# Design review: a minibinder for a Tox-MPTase3 domain-containing protein

The target is a Tox-MPTase3 domain-containing protein from Rhodobacterales, and the sequence used here may represent a single domain of it.

Target sequence: MEFGYNMKKDYPRCTTFLQGDLPTMVYDQKAFEAFKKHGEMSDELAKKTLRIGAPPTIRPAFLKEAHGKYYGAGSPKLKDTIFLSTELLAWYEFCEENRNDVLLRKYMLIKTMHEMVHWGDEQDGVDQAPEEGEEFEKEACGYYLFFYRAWAERTEREFRRRFPRAVK

The site under review spans several helices and neighbouring strands and loops, with a mix of aromatic, polar and charged side chains. The starting design is a 65-residue minibinder with no reliably predicted position on the target.

Starting sequence: MSEKKKERIRRLIKEMKKVLKEMDLSPEDKRFILVMIRILQRRFLDEDDDPDFFEKYEDYLPYLD

This is the structural model for those sequences.
């Protein structure tokens, strides 16, 4: 993987986390085998993709209905780019409590690998069939992770901590 | 979700918008608040973005390299 300019500039903690922790996914046998299988990647390509210095490039984007996106060959300029949603990235950057949340950390790793699966299949054109990434997630962790129930309370608590005068 | 909880979230969004308007914030803090407002509106209230509001802060939102 590589990181785009705005990813490094605006989401430095996400960048450091993914750079350090994505390579460790080779030791998660269930997730790594699902990653190779659904991404149609050799062992060598899958390991190379999870380390800094090779495609794909991770960039932030506003995504209305997803936490990640790959546009594929339908957008040739974006052939080697995967996007992570600004919502997901901001959540991780938000506070130390979020950055230490085991489920959020795993969710970020799995969602990044989900989009890398689509990139690995590279020739799907504009058809970003969710089945490839969804089948990866189901095999890797057995379910979809979802954190929204704690967000509103955590967001309000941290907002009030940072801006105490504004909320009186 | 109850209407009482939704109303608390709408009040929180209003307070966050007030902070954006009235405080001299870093670009990082503006971005954080804008993304949090968007999450609260879309995920908890099931409401679309206010295009007039977010257009005003376009420069603080993440974009492609």
């Amino acid at each position: 993987m590589e990181f785009g300019y705005n990813m490094k500039k605006d989401y430095p903690r996400c960048t450091t986390f993914l750079q350090g922790d994505l390579p460790t996914m080779v030791y998660d046998q269930k997730a790594f085998e699902a990653f190779k299988k659904h991404g149609e990647m050799s062992d060598e390509l899958a390991k190379k993709t999870l380390r800094i210095g090779a495609p794909p490039t991770i960039r932030p984007a506003f995504l209305k209905e997803a936490h990640g996106k790959y546009y594929g060959a339908g957008s040739p300029k974006l052939k080697d780019t995967i996007f992570l949603s600004t919502e997901l990235l901001a959540w991780y950057e938000f506070c130390e409590e979020n950055r230490n949340d085991v489920l959020l950390r795993k969710y970020m790793l799995i969602k990044t690998m989900h989009e890398m699966v689509h990139w690995g299949d590279e020739q799907d054109g504009v058809d970003q069939a969710p089945e490839e990434g969804e089948e990866f997630e189901k095999e890797a962790c057995g379910y979809y992770l979802f954190f929204y129930r704690a967000w509103a309370e955590r967001t309000e608590r941290e907002f009030r901590r940072r801006f105490p005068r504004a909320v009186k | 979700m109850s209407e009482k909880k939704k109303e608390r979230i709408r009040r929180l969004i209003k307070e966050m918008k007030k902070v954006l308007k009235e405080m001299d914030l870093s670009p990082e803090d503006k971005r954080f608040i804008l993304v949090m407002i968007r999450i609260l509106q879309r995920r908890f209230l099931d409401e679309d973005d206010d295009p007039d509001f977010f257009e005003k802060y376009e420069d603080y939102l993440p974009y492609l390299d």

All structures and binding effects described here come from computation, and none has been measured. Each round mutates the parent, meaning the best design so far, and is judged against it.

## Round 1: Leu64→Glu

Leu64→Glu comes out ahead in the prediction and is carried forward. The binder now takes up a defined pose, with Glu64, in its C-terminal loop, resting against target Phe62. Glutamate may suit a partly exposed tail better than leucine, but it forms no salt bridge, and there is no dependable starting pose for comparison.

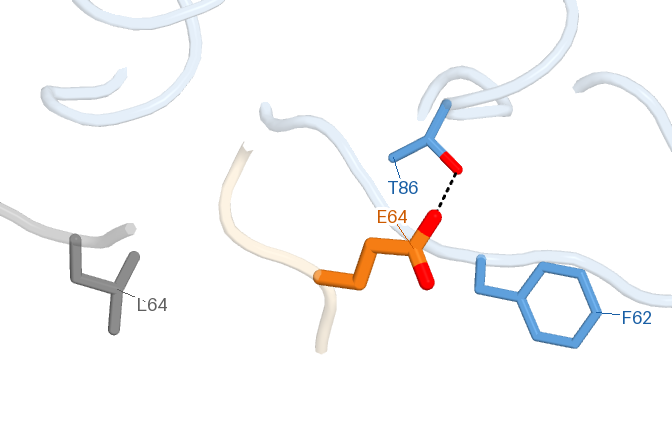
Leu64→Glu in overlay near target Phe62 and Thr86, with the old side chain gray, the new one orange and target residues blue. Each close-up shows one of several predicted models, with close polar atoms joined by dashes; the discussion ignores those that don't recur across predictions.

## Round 2: Glu64→Arg

Glu64→Arg gives a poorer predicted binder, so Glu64 stays. Where glutamate lay against target Phe62, arginine leaves the binder without a settled placement. Of the residues tried here, only the acidic one supports a pose, which suggests that negative charge matters more than polarity alone.

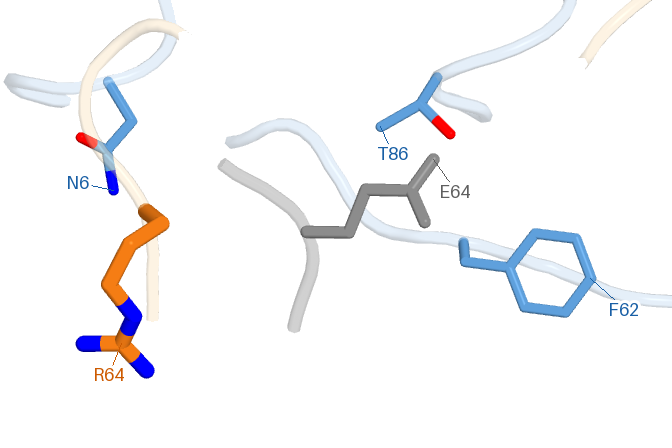
Glu64→Arg in overlay, with target Asn6, Phe62 and Thr86.

## Round 3: Asp52→Ala

With Asp52→Ala, the design is a better predicted binder and becomes the parent. Neither residue at this helix 3 position keeps a contact with the target, although binder Arg43 newly meets target Tyr148. The benefit is probably indirect: alanine favors helical structure more than aspartate does, and it removes a charge from a very acidic stretch of the binder.

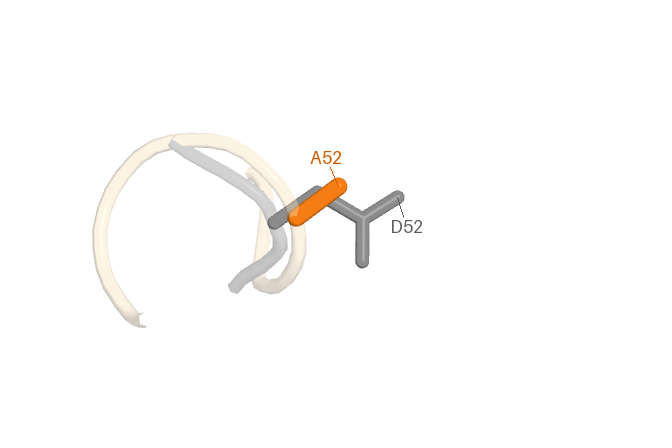
Asp52→Ala, with no target residue near enough to draw.

## Round 4: Arg42→His

Arg42→His falls far behind in the prediction and is dropped. Arg42, in helix 2, lies against target Phe62, whereas the histidine variant cannot be placed reliably. Arginine's long chain and flat, charged tip pair well with aromatic rings, and the shorter, mostly neutral histidine may be unable to substitute.

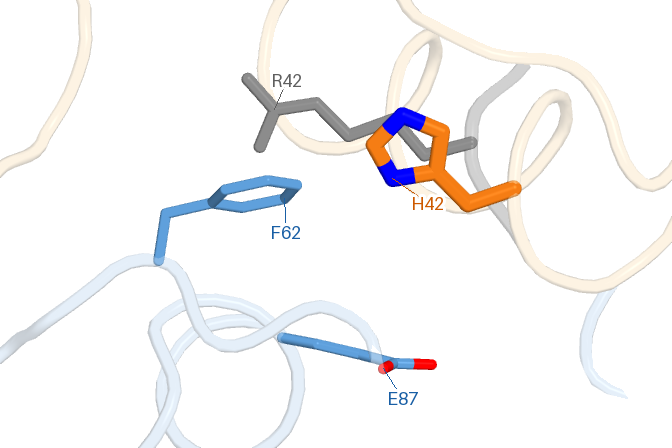
Arg42→His beside target Phe62 and Glu87.

## Round 5: Phe44→Leu

Phe44→Leu comes out far ahead in the prediction and joins the parent. Phe44, in helix 2, sat against target Tyr148, Trp151 and Ala152, yet Leu44 has no lasting target contact. The binder shifts: its Arg8 and Glu28 gain salt bridges to target Glu153 and Arg162, respectively, and its Arg31 meets target Pro12. Packing is lost between binder Arg43 and target Glu87, and between binder Tyr63 and target Asn6.

One reading is that the bulky ring held the binder in a less favorable position. A residue can look well packed while the interface as a whole does better without it.

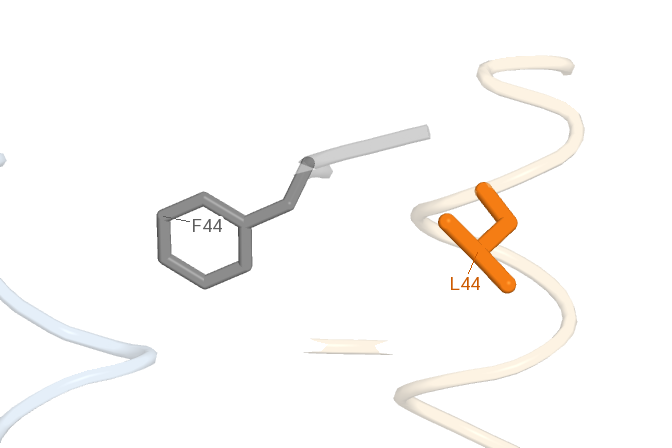
Phe44→Leu in overlay, with no target residue within drawing range.

## Round 6: Met36→Tyr

Met36→Tyr finishes about level in the prediction, and the parent keeps methionine. From helix 2, Met36 touches target Ala90, Phe94, Trp151 and Thr155; tyrosine retains only Ala90 and Thr155. Binder Val19 gains target Ala166, but the new salt bridges from round 5 disappear, as does the contact of binder Phe32 with target Phe163. These losses do not explain the even result.

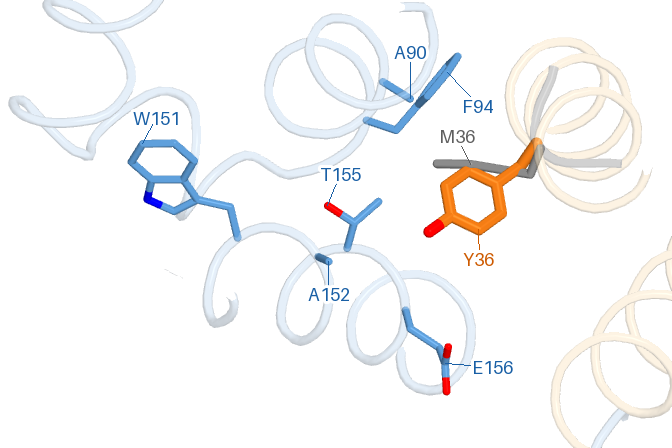
Met36→Tyr among target Ala90, Phe94, Trp151 and Thr155.

## Round 7: Asp49→Tyr

Asp49→Tyr makes a far poorer predicted binder and is discarded. Asp49, in the loop after helix 2, nestles against target Ala61 and Phe62 and hydrogen-bonds to the Phe62 backbone, including through its own main chain. Tyrosine holds none of this. The pose shifts, with binder Met36 moving from target Ala90 and Trp151 to Phe159. A small hydrogen-bond acceptor seems to fasten this loop in a way a large ring cannot.

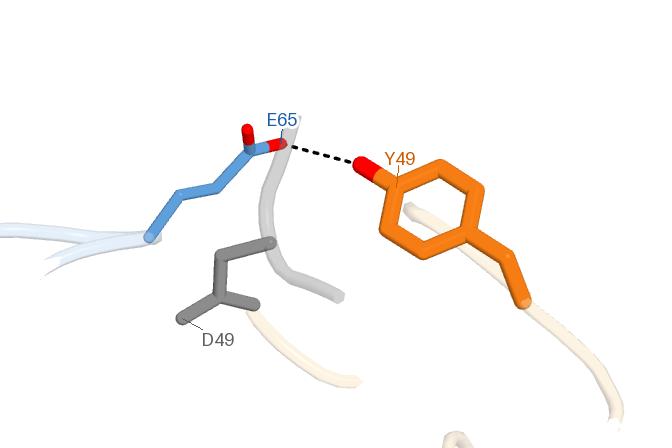
Asp49→Tyr in overlay near target Glu65.

## Round 8: Arg38→Phe

The prediction puts Arg38→Phe far behind, leaving the parent unchanged. Arg38, in helix 2, only grazes target Phe62, yet the variant has no dependable pose. So slight a contact does not account for the loss; removing a charge or exposing a hydrophobic ring may contribute.

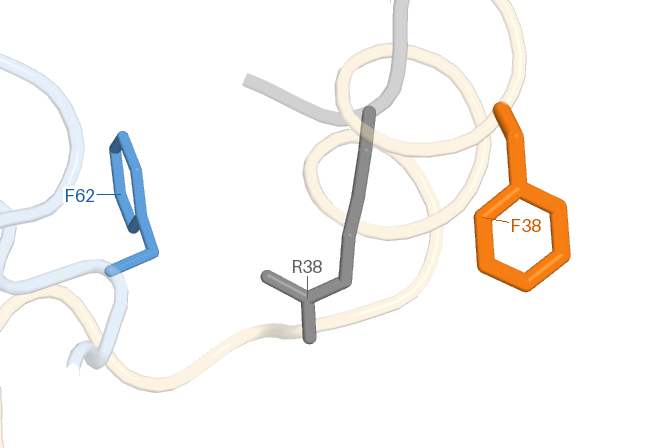
Arg38→Phe in overlay beside target Phe62.

## Round 9: Arg31→Leu

Arg31→Leu is a much poorer predicted binder and is not kept. Arg31, in helix 2, forms a salt bridge with target Glu93, hydrogen-bonds to the backbone of target Asp10, and lies along Pro12 and Phe94. With leucine, no clear pose emerges. Leucine cannot supply the polar interactions, which appear to outweigh any repulsion between Arg31 and nearby target Arg13.

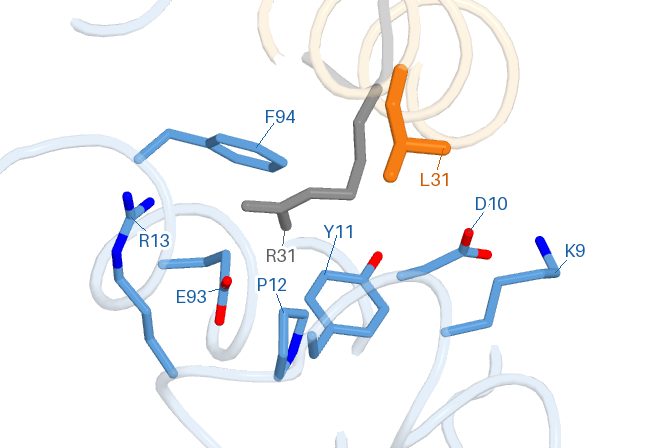
Arg31→Leu in overlay, with target Asp10, Pro12, Arg13, Glu93 and Phe94.

## Round 10: Arg43→His

Arg43→His lands far behind in the prediction, so arginine remains. Near the end of helix 2, Arg43 contacts target Phe62 and Lys64, hydrogen-bonds to the Lys64 backbone and forms a salt bridge with target Glu87. The histidine variant has no well-defined placement, plausibly because it lacks the reach and steady charge to link these partners.

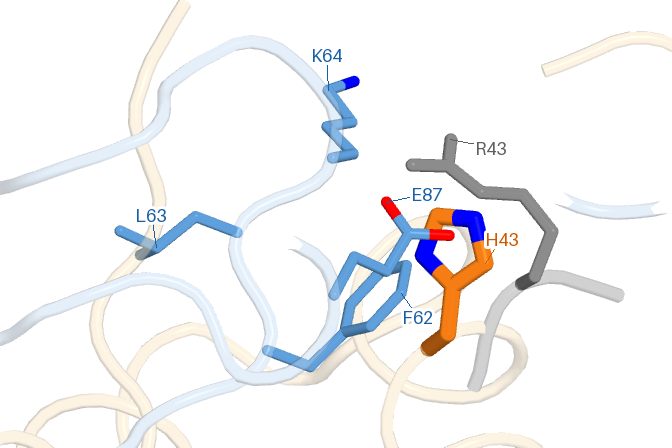
Arg43→His in overlay, with target Phe62, Leu63, Lys64 and Glu87.

## Round 11: Arg43→Gln

Arg43→Gln yields a far poorer predicted binder and is set aside. The binder adopts a different pose, in which Gln43 touches target Ala152 instead of Phe62, Lys64 and Glu87. Glutamine can donate hydrogen bonds but is shorter and neutral. Taken with histidine, it suggests that this position needs arginine's charge, its length, or both.

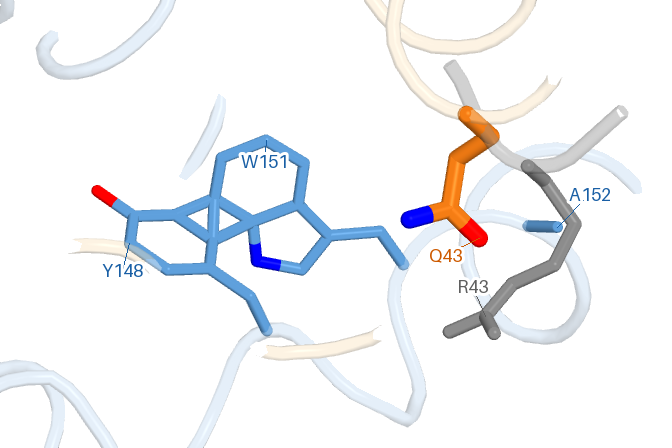
Arg43→Gln in overlay near target Tyr148, Trp151 and Ala152.

## Round 12: Met16→Leu

Met16→Leu comes out behind in the prediction, and Met16 stays. In helix 1, leucine preserves methionine's contact with target Phe159 and adds Ala166. Other contacts appear, including a salt bridge from binder Asp46 to target Lys64. However, binder Arg8 loses its salt bridges to target Glu153 and Glu156, and binder Leu12 leaves Glu156. The branched side chain may reposition helix 1 at a cost the gains do not cover.

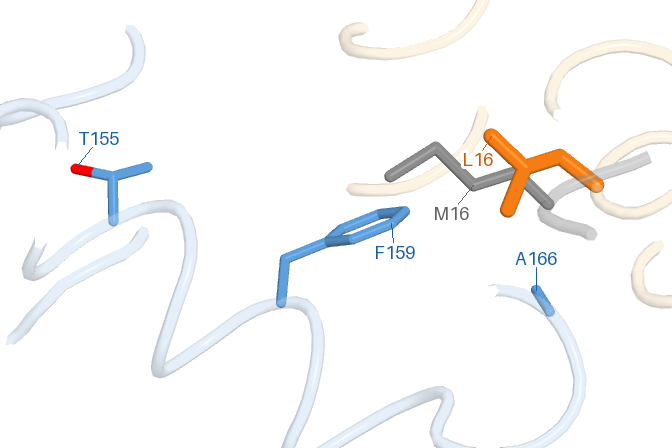
Met16→Leu beside target Thr155, Phe159 and Ala166.

## Round 13: Leu40→Val

With Leu40→Val, the design is a far poorer predicted binder, and the parent stands. Leu40, in helix 2, only brushes target Trp151, but the valine variant loses a reliable pose. Target contacts offer little explanation. Valine is shorter and less suited to helices, so it may disturb the binder's own fold.

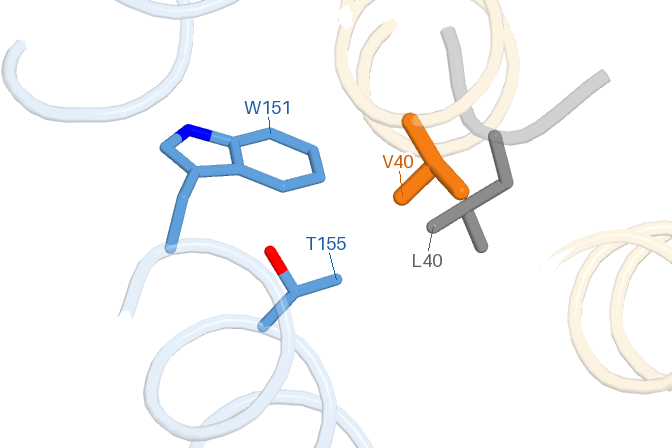
Leu40→Val in overlay, with target Trp151 and Thr155.

## Round 14: Glu47→Ala

Glu47→Ala trails far behind in the prediction and is dropped. Glu47, in the loop after helix 2, makes only glancing contact with target Phe62 and Lys64, yet alanine leaves the binder's placement uncertain. Attraction to Lys64 or support for the loop's shape could matter, though the contacts establish neither.

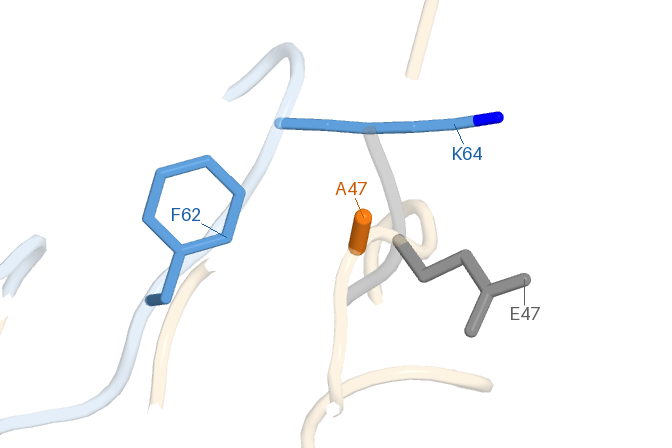
Glu47→Ala in overlay beside target Phe62 and Lys64.

## Round 15: Val19→Ile

Val19→Ile is about as good a predicted binder as the parent and is not adopted. Val19, in helix 1, touches target Phe159 and Phe163, while isoleucine touches Phe163, Arg165 and Ala166. Binder Glu22 gains a salt bridge to target Arg165 as binder Arg8 loses those to Glu153 and Glu156. Gains at one end of the helix appear to offset losses at the other.

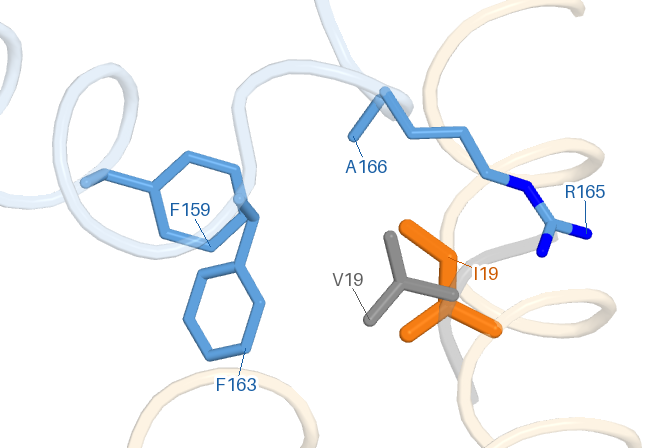
Val19→Ile among target Phe159, Phe163, Arg165 and Ala166.

## Round 16: Ile33→Leu

Ile33→Leu leaves the prediction essentially unchanged, and isoleucine is retained. Both residues reach from helix 2 to target Phe159 and Phe163, and the variant adds a hydrogen bond from binder Asp59 to the backbone of target Tyr5. This aromatic surface seems to accept either branching pattern in a hydrophobic side chain of this size.

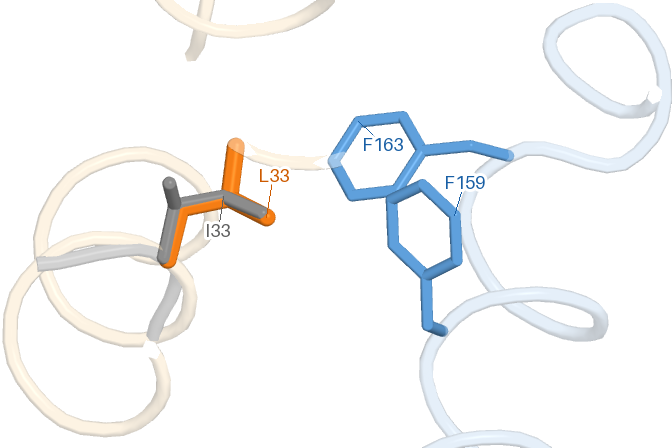
Ile33→Leu beside target Phe159 and Phe163.

## Round 17: Glu58→Asn

Glu58→Asn comes out roughly even in the prediction, so the parent keeps Glu58. This loop residue has a backbone hydrogen bond to target Arg59, whereas asparagine makes no persistent contact. That bond apparently contributes little.

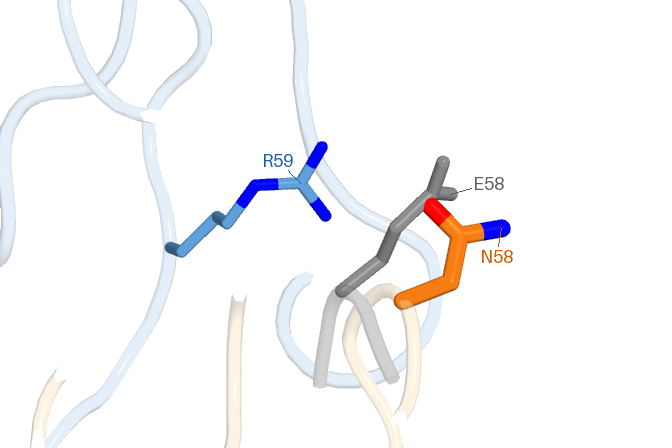
Glu58→Asn near target Arg59.

## Round 18: Asp48→Ile

Asp48→Ile produces a much poorer predicted binder and is discarded. Asp48, in the loop after helix 2, rests on target Leu63 and hydrogen-bonds to the backbone of target Lys64. The variant finds no settled pose. Isoleucine's side chain cannot form that bond, and its branching may also strain the loop.

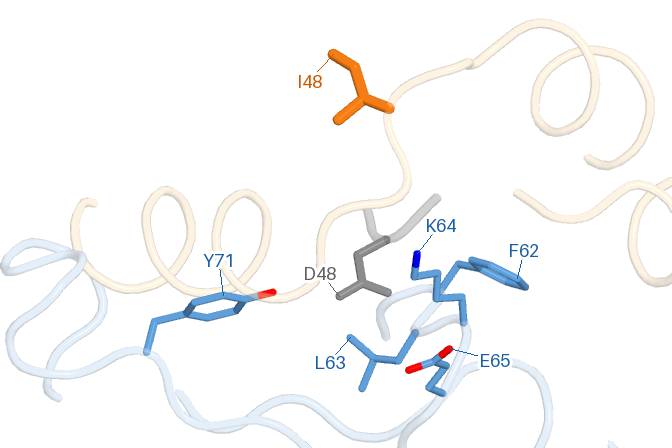
Asp48→Ile in overlay, with target Phe62, Leu63, Lys64, Glu65 and Tyr71.

## Round 19: Val35→Asp

Val35→Asp ends up far behind in the prediction and is not kept. Val35, in helix 2, fits against target Asp10, Tyr11 and Phe94. Aspartate still touches the rings and adds a hydrogen bond to Tyr11, but the pose shifts. Binder Arg8, Glu15 and Met36 lose interactions with target Glu153, Phe159 and Ala90, respectively. Partly burying a negative charge near target Asp10 probably costs more than the hydrogen bond returns.

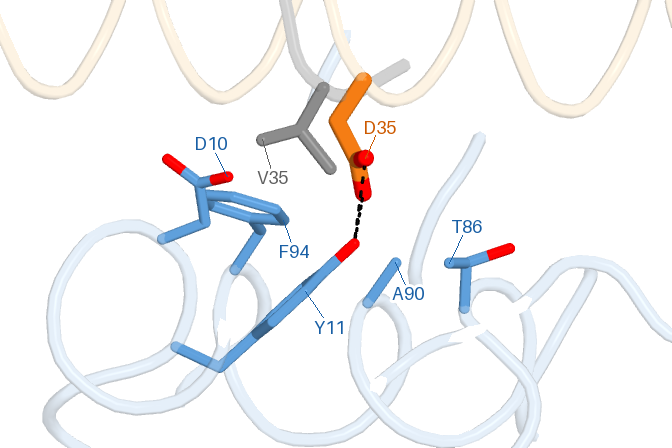
Val35→Asp among target Asp10, Tyr11, Thr86, Ala90 and Phe94.

## The resulting design: Phe44→Leu/Asp52→Ala/Leu64→Glu

The best design carries Phe44→Leu/Asp52→Ala/Leu64→Glu. It is a far better predicted binder than the start, with a well-defined modelled interface. None of the mutated residues holds a steady target contact in that model, so they appear to help by letting other positions engage.

Final sequence: MSEKKKERIRRLIKEMKKVLKEMDLSPEDKRFILVMIRILQRRLLDEDDDPAFFEKYEDYLPYED

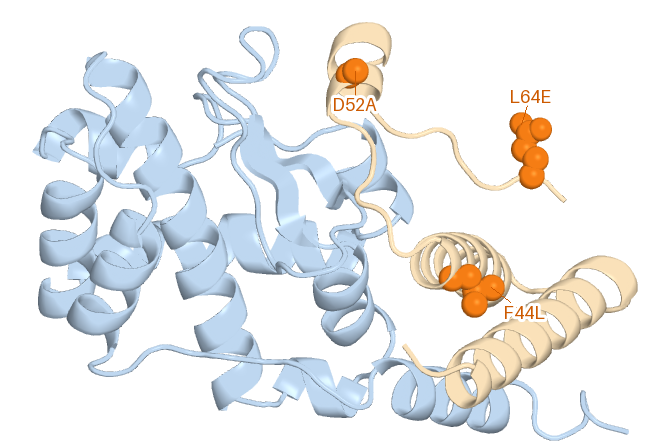
The whole complex, with the target pale blue, the binder pale orange and the side chains of Leu44, Ala52 and Glu64 as orange spheres.

## What this target wants from a binder

The predictions favor a hydrophobic center against the target's aromatic residues. Binder Met16, Val19, Phe32 and Ile33 cover the patch formed by target Phe159 and Phe163, while binder Val35, Met36 and Ile39 cover the surface around target Phe94 and Trp151. Isoleucine at 19, leucine at 33 and tyrosine at 36 are tolerated without gain, and position 16 prefers methionine to leucine.

Around that center, the models favor arginine at binder positions 31 and 43, where it joins a target carboxylate to target backbone, and at 42, against target Phe62. They also favor aspartate at binder positions 48 and 49, for hydrogen bonds to the backbone of target Lys64 and Phe62. Binder Arg8 and Glu28 add salt bridges, though some variants lose these and stay level.

The predictions argue against a negative charge at binder position 35, shorter replacements for those arginines, and bulky side chains at 48 or 49. Light contact does not make a position free to change: binder Arg38, Leu40 and Glu47 are each strongly preferred to the replacement tried. Away from the main contacts, the predictions favor leucine over phenylalanine at 44, alanine over aspartate at 52, and glutamate over leucine or arginine at 64.